# Engineering a nanobody against a DUF1064 domain-containing protein

The target is a DUF1064 domain-containing protein from Nitrosococcus wardiae.

Target sequence: MNKTEKRYAQILEAKRKAGEIKDWKFESINLQLSKPDKAAKQKGTYYRTDFIVITDCIEIHEVKGGFIMEDADLKFKIAREMYPWFRFVMMQYKKGNWLRVR

Starting nanobody, numbered sequentially along the chain: QVKLEESGGGLVQAGRSLRLSCAASEHFSPNMLLGWFRQAPGKERESVAVIFLSIGVKSYADSVKGRFTISRDNAKKTLYLQMNSLKPEDTAVYYCAAFDFAPGTLESWGQGTQVTVSS

This is the structural model for those sequences.
């Protein structure tokens, strides 16, 4: 867990204690985006979640402490489309503030 | 990877009840998120009910709150969905799924069971 993730975890735990969310987990699910194919020597592609947040539904929260790498942004978009039953949220920590950027 | 198999679907009149079962090949681990999902023809698969096993937290879609109840019997390796006050809008193929938090594990899905609610 990096420094930005530790900051967000502290916020989530405070929200859990205050009853604003039901629960949260860090690095909790590895979502498949493409299957491995051993015959084609192709590894599967996976989206490792930063946080799962339980509210009235299941939310996937990604946190960024800097600019968003293009490959990370692409995986987020694909995961959101393939798993529409999760609510996907991307949060960025910038100059002491948290902003929802996706 | 756990194998899942749904049962208990069928044709039922509106207002009646139905109980779905999802049999697993292994005991559910505390690190699992278990759930029931459904897909009606021409629509995307949607979450119906989920349970976060480590603390027993349950979450329901707004459309089923107060009518559906998710539960589990870990000794029997079974996840249940009790569906009361069924509506024609609940007609769909229902799937159970397990999401394990362990590194490198994949989600597991059942083949689905049809629920048809007639008016």
């Amino acid at each position: 867990m990096n420094k930005t993730e530790k900051r967000y975890a502290q916020i989530l735990e405070a929200k859990r204690k205050a009853g604003e969310i039901k629960d949260w987990k860090f690095e909790s699910i590895n979502l498949q985006l493409s299957k491995p194919d051993k015959a084609a020597k192709q590894k599967g592609t996976y989206y490792r979640t930063d946080f799962i947040v339980i509210t009235d539904c299941i939310e996937i929260h990604e946190v960024k402490g800097g600019f968003i790498m293009e490959d990370a942004d692409l995986k987020f978009k694909i995961a959101r489309e393939m798993y529409p039953w999760f609510r996907f949220v991307m949060m960025q920590y910038k100059k002491g503030n948290w902003l929802r950027v996706r | 990877q756990v194998k899942l198999e749904e049962s208990g679907g069928g044709l039922v009149q509106a207002g009646r009840s139905l109980r779905l079962s999802c049999a697993a090949s292994e005991h559910f681990s505390p690190n699992m998120l278990l759930g029931w999902f459904r897909q009606a023809p021409g629509k995307e698969r949607e979450s119906v009910a989920v349970i976060f096993l480590s603390i027993g937290v349950k979450s329901y879609a707004d459309s089923v709150k107060g009518r559906f109840t998710i539960s589990r019997d870990n000794a029997k390796k079974t996840l249940y969905l009790q569906m009361n006050s069924l509506k024609p809008e609940d007609t769909a193929v229902y799937y159970c799924a397990a999401f394990d938090f362990a590194p490198g594990t994949l989600e597991s899905w059942g083949q689905g069971t049809q629920v048809t609610v007639s008016s």

All structures and outcomes described here come from computation, and none has been measured.

## p.Phe52Trp

The first candidate carries p.Phe52Trp in the binder's CDR2, and the edit is predicted to be neutral. The starting nanobody has no reliably modelled binding position, and a larger aromatic ring does not supply one. The starting sequence remains the template, the best design so far.

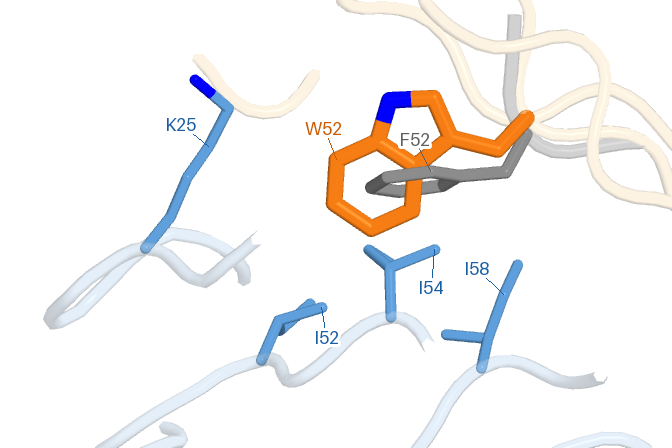
p.Phe52Trp near target Lys25, Ile52, Ile54 and Ile58, with the old binder overlaid on the new pose (old side chain gray, new orange, target blue). Each close-up shows one of several predicted models, with close polar atoms joined by dashes; only those that persist from model to model count as bonds in the text.

## p.Ile55Phe

Also in CDR2, p.Ile55Phe leaves predicted binding about the same. The new ring rests against target Lys25, whereas the isoleucine had no dependable placement. This contact brings no evident advantage, and the template keeps Ile55.

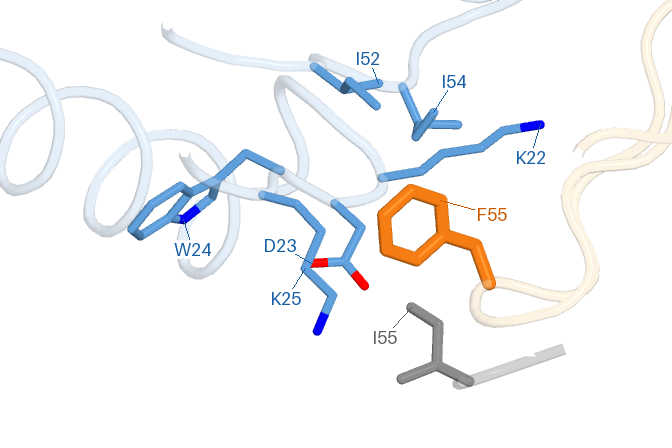
p.Ile55Phe with target Lys22, Asp23, Trp24, Lys25, Ile52 and Ile54.

## p.Val57Ile

The CDR2 edit p.Val57Ile is computed to make no real difference. The side chain grows by one carbon, but the complex is as uncertain as before, and the template is unchanged.

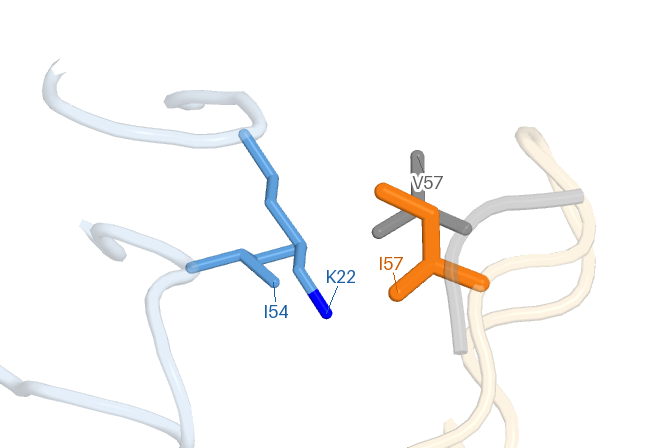
p.Val57Ile beside target Lys22 and Ile54.

## p.Phe52Glu

With p.Phe52Glu, the candidate is predicted to bind better. A defined complex emerges, in which the glutamate forms a salt bridge with target Lys25 and packs against that lysine and Ile54, despite the like charge of nearby Asp23. Charge pairing may help settle CDR2 on the target's strands in a way that neither aromatic residue can. This candidate becomes the template.

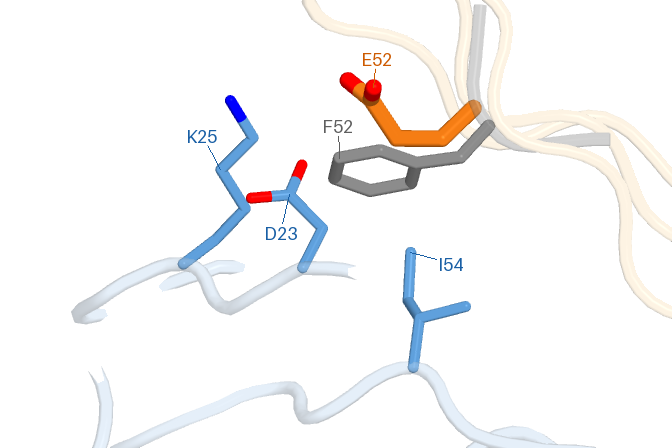
p.Phe52Glu with target Asp23, Lys25 and Ile54.

## p.Thr105Asn

In CDR3, p.Thr105Asn is predicted to be neutral. Threonine and asparagine both merely graze target Asn30, so exchanging these small polar residues changes little. The edit is not kept.

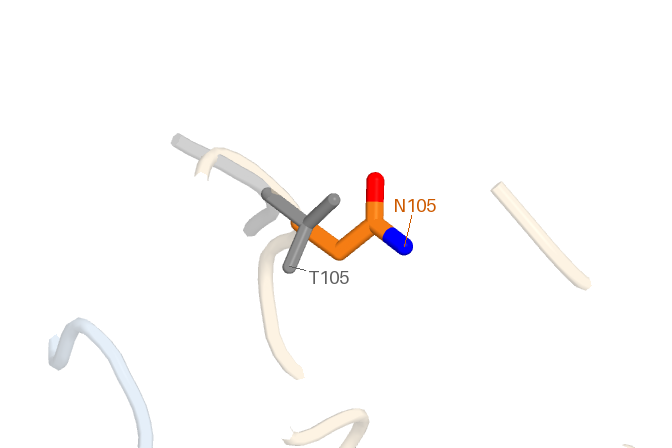
p.Thr105Asn, with no target residue close enough to draw.

## p.Leu106Lys

The neighboring edit, p.Leu106Lys, is predicted to diminish binding. The binder's leucine packs against target Tyr46, but with lysine the complex can no longer be placed with confidence. A flexible, charged side chain is probably a poor substitute for a compact hydrophobic one at this ring, and Leu106 stays.

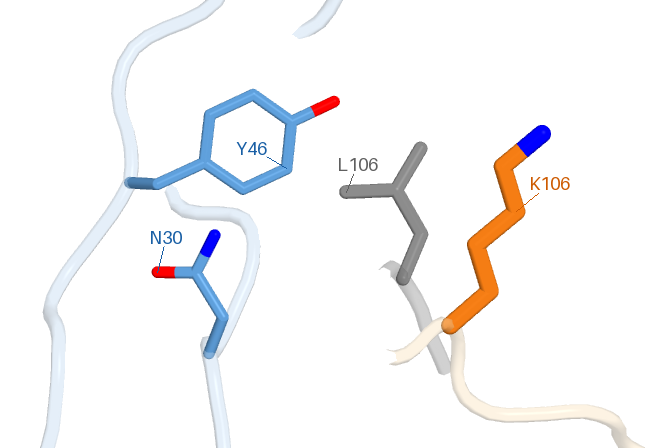
p.Leu106Lys near target Asn30 and Tyr46.

## p.Pro103Asn

The CDR3 edit p.Pro103Asn has no appreciable effect on predicted binding. Proline brushes target Arg48, while asparagine finds no lasting partner. Binder Ser59 also loses its hydrogen bond to the target's Asp56 backbone, and binder Phe99 and Leu106 lose their packing on target Ile29 and Tyr46, respectively. The contacts do not explain why these losses cost so little. The template stands.

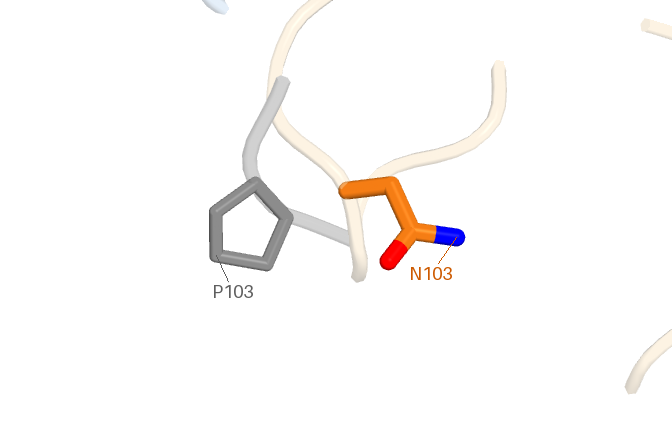
p.Pro103Asn, with the old binder overlaid on the new pose and no target residue close enough to draw.

## p.Ser59Thr, p.Pro103Val and p.Thr105Gly

Combining p.Ser59Thr in CDR2 with p.Pro103Val and p.Thr105Gly in CDR3 is computed to be favorable. Serine bonded to the target backbone at Thr55, Asp56 and Cys57, and threonine retains only the Asp56 bond. Val103 lightly touches target Glu27 and Ser28 instead of Arg48. Gly105 turns a glancing contact with target Asn30 into a backbone-to-backbone hydrogen bond.

Elsewhere, binder Phe101 gains packing on target Ile52, binder Asp62 leaves the like-charged target Asp56, and binder Lys58 loses a backbone hydrogen bond to target Lys22. A more pliable CDR3 may fit the target's strand better, but no single edit can be credited. All three enter the template.

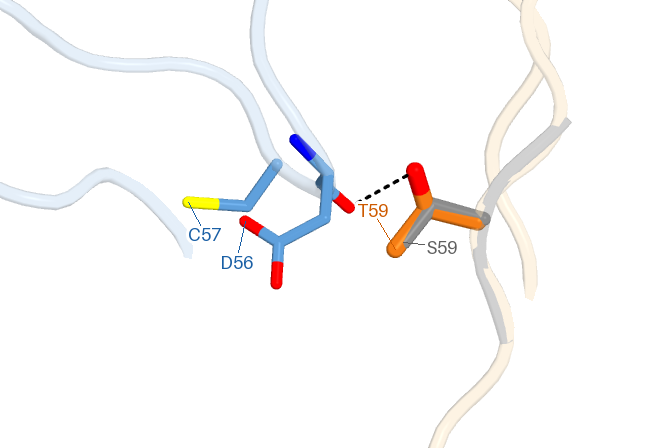
p.Ser59Thr beside target Asp56 and Cys57, with the old binder overlaid on the new pose.

## p.Phe99Tyr

The candidate with p.Phe99Tyr in CDR3 is predicted to bind far more weakly. Phenylalanine sits among target Ile29, Leu31, Tyr83, Trp85 and Phe86, and with tyrosine no reliable binding position remains. This hydrophobic cluster likely has neither room nor a hydrogen-bonding partner for the added hydroxyl. The template retains Phe99.

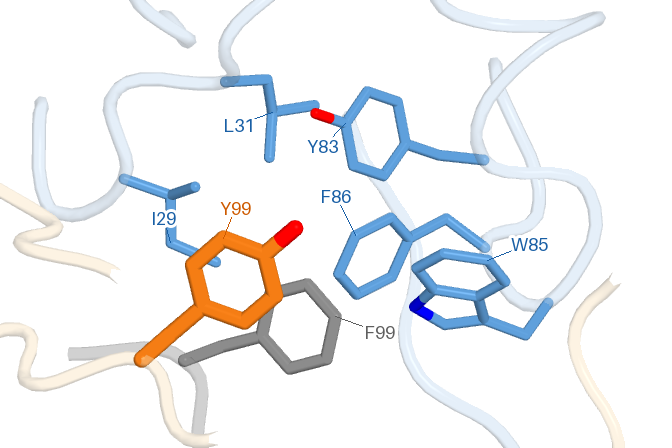
p.Phe99Tyr among target Ile29, Leu31, Tyr83, Trp85 and Phe86.

## p.Asp100Asn, p.Ala102Gln and p.Glu107Phe

Together, the CDR3 edits p.Asp100Asn, p.Ala102Gln and p.Glu107Phe are predicted to be deleterious. Positions 100 and 102 give up faint contacts around target Ser28 and Ile29. Glu107 hydrogen-bonded to the target's Gln32 backbone and to Tyr83, on which it also packed. Phe107 lies against target Ile29 and Phe86 instead, while binder Phe99 loses contact with Phe86.

Losing the polar bonds and competing with Phe99 are plausible costs, although the three edits cannot be separated. None is carried forward.

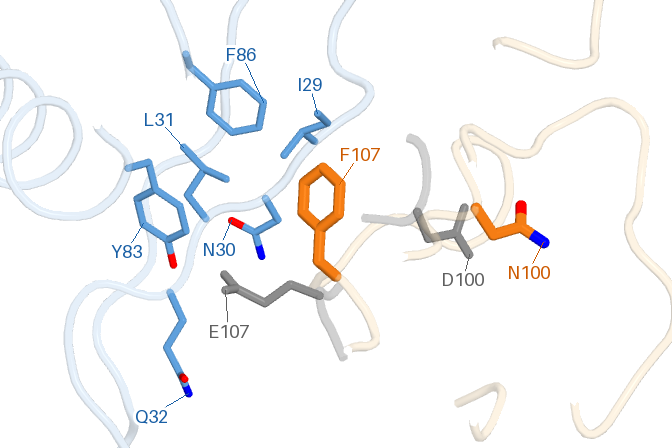
p.Glu107Phe and p.Asp100Asn with target Ile29, Asn30, Leu31, Gln32, Tyr83 and Phe86.

## p.Phe99Leu

The edit p.Phe99Leu is computed to be unfavorable. Leucine still reaches target Tyr83, Trp85 and Phe86, but not Ile29 or Leu31, and the binder shifts. Its Leu33 and Val50 gain packing on target Trp85, and its Phe37 on Pro84. Meanwhile, binder Glu52 loses the Lys25 salt bridge and the Ile54 contact, and binder Phe101 leaves target Ile52.

Considered alongside tyrosine, this suggests a site that needs the full reach of a ring without a polar tip. Phe99 stays in the template.

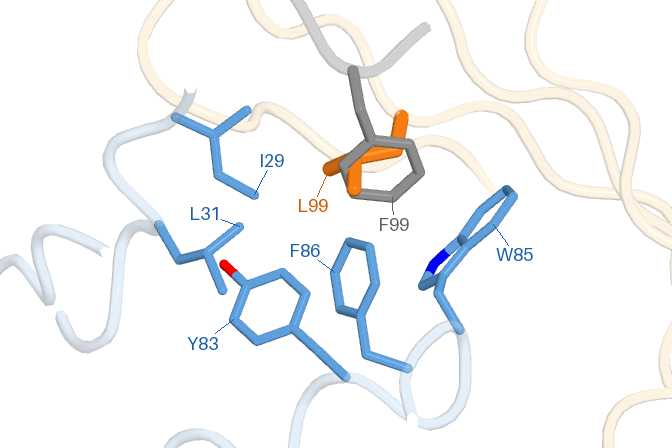
p.Phe99Leu among target Ile29, Leu31, Tyr83, Trp85 and Phe86.

## p.Leu106Tyr

With p.Leu106Tyr, the candidate is predicted to bind much worse. In this template, leucine lightly touches target Ile29, Asn30 and Tyr46, whereas tyrosine only skims Tyr46. Both flanking binder residues lose hydrogen bonds to the target backbone, Gly105 at Asn30 and Glu107 at Gln32. The bulkier ring may pull this stretch of CDR3 out of alignment. The edit is discarded.

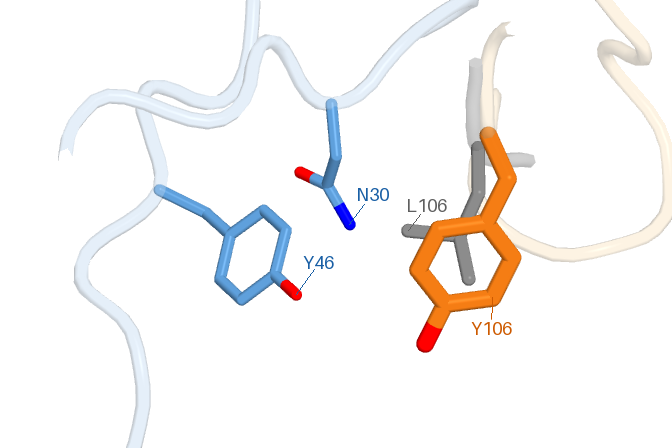
p.Leu106Tyr near target Asn30 and Tyr46.

## p.Met32Tyr

In CDR1, p.Met32Tyr is predicted to boost binding greatly. Neither methionine nor tyrosine touches the target consistently, so direct contacts do not explain the gain. An effect on the shape of the binder's own loops is possible but unproven. This candidate becomes the template.

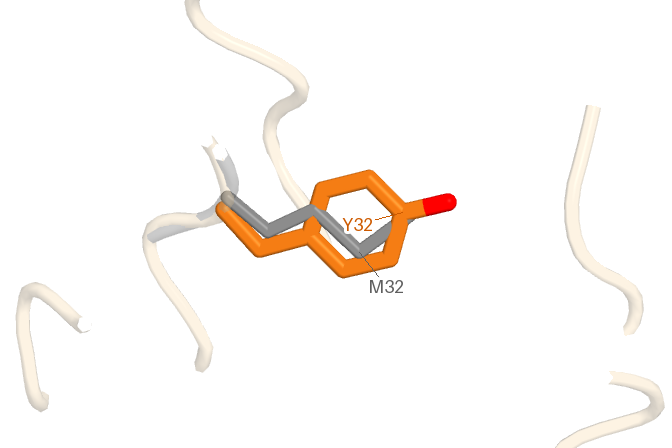
p.Met32Tyr, with no target residue close enough to draw.

## p.Pro30Ser, p.Glu52Leu and p.Ala102Leu

The set of p.Pro30Ser in CDR1, p.Glu52Leu in CDR2 and p.Ala102Leu in CDR3 is predicted to be strongly deleterious. In the template, binder Pro30 has no stable target contact, Glu52 now packs on target Ile54 and Ile58, and Ala102 grazes target Glu27, Ser28 and Ile29. After the edits, the model cannot position the binder reliably. This candidate alone cannot show which edit is responsible, and all three are dropped.

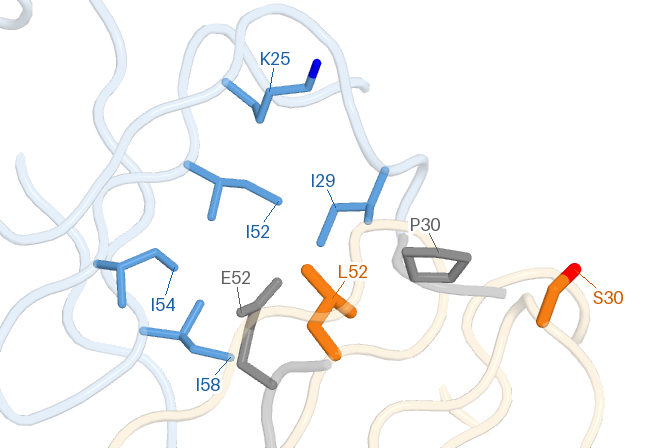
p.Glu52Leu and p.Pro30Ser with target Lys25, Ile29, Ile52, Ile54 and Ile58.

## p.Leu106Tyr with Tyr32 present

On the template containing Tyr32, p.Leu106Tyr is predicted to bind more weakly. Leucine packs on target Tyr46, and tyrosine packs on both Tyr46 and Asn30, but binder Thr59 loses its hydrogen bond to the target's Asp56 backbone. In both templates, then, the larger residue appears to disturb bonds beyond its own position. Leu106 is retained.

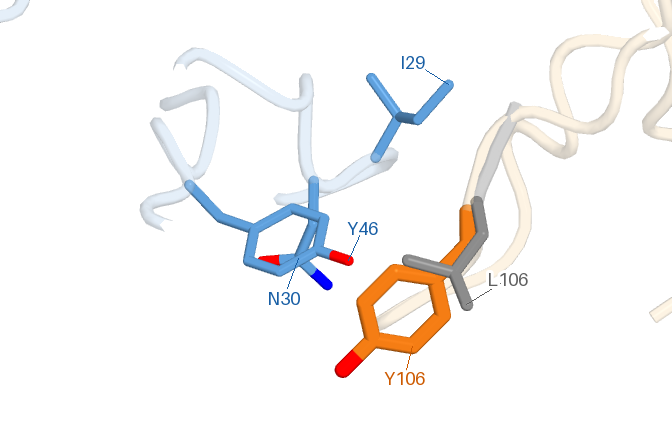
p.Leu106Tyr with target Ile29, Asn30 and Tyr46.

## p.Ala102Leu

On its own, p.Ala102Leu is computed to be highly unfavorable. In place of alanine's light contacts, leucine makes a backbone-to-backbone hydrogen bond with target Ser28, and binder Phe101 also packs on that serine. However, binder Glu52 and Phe101 both lose target Ile58.

Extra bulk seems to draw the loop toward Ser28 at the expense of hydrophobic packing. This edit could account for much of the loss in the earlier set containing it. The template keeps Ala102.

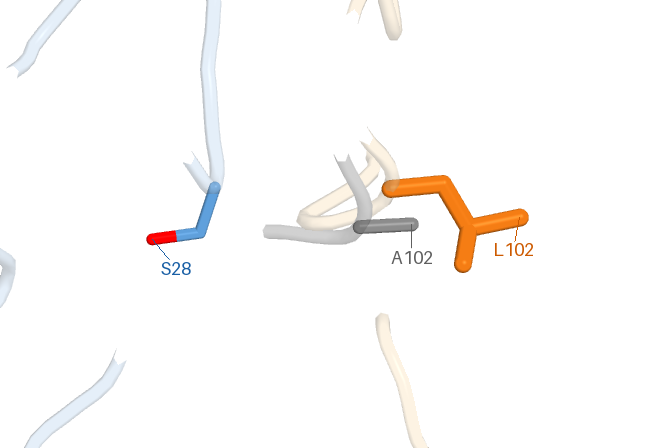
p.Ala102Leu beside target Ser28.

## The resulting design

The best design carries p.Met32Tyr, p.Phe52Glu, p.Ser59Thr, p.Pro103Val and p.Thr105Gly. It is predicted to bind far more tightly than the starting nanobody, through a confidently modelled interface.

Final sequence: QVKLEESGGGLVQAGRSLRLSCAASEHFSPNYLLGWFRQAPGKERESVAVIELSIGVKTYADSVKGRFTISRDNAKKTLYLQMNSLKPEDTAVYYCAAFDFAVGGLESWGQGTQVTVSS

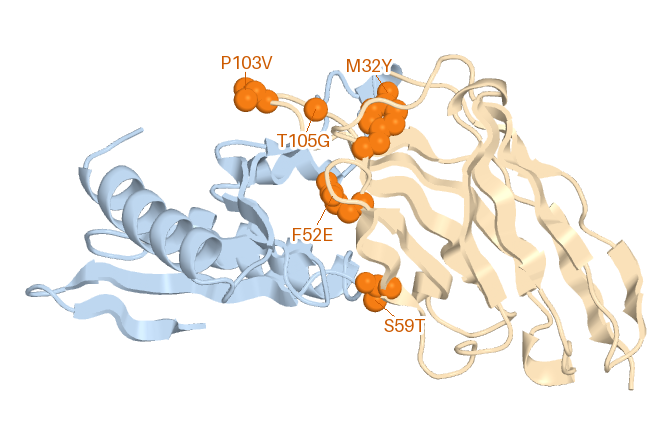
The whole final complex, with the target pale blue, the binder pale orange and side chains that differ from the start as orange spheres.

## What the predictions favor for this target

The predictions favor close hydrophobic packing on two target patches. At Ile29, Leu31, Tyr83, Trp85 and Phe86, binder position 99 does best as phenylalanine, with framework Phe37, Ser47 and Trp109 gathered on Trp85. At target Ile52, Ile54 and Ile58, packing is shared among binder Leu33, Glu52, Ile55, Val57 and Phe101. Glutamate is preferred to aromatic residues at binder position 52, although its Lys25 salt bridge is absent from the final model.

They also favor a CDR3 that hydrogen-bonds along the target backbone, through Phe101 and Gly104 at Ser28, Gly105 at Asn30 and Glu107 at Gln32. Glu107 also bonds to target Tyr83, and in CDR2, Thr59 holds the target's Asp56 backbone. The binder does best with a small residue at 102, leucine at 106 against target Tyr46, and tyrosine at 32 despite its lack of steady target contact.

The changes to avoid in the binder are a hydroxyl or a smaller side chain at 99, bulk at 102, and lysine or tyrosine at 106. A new local contact is no guarantee of better predicted binding when it displaces packing or hydrogen bonds elsewhere.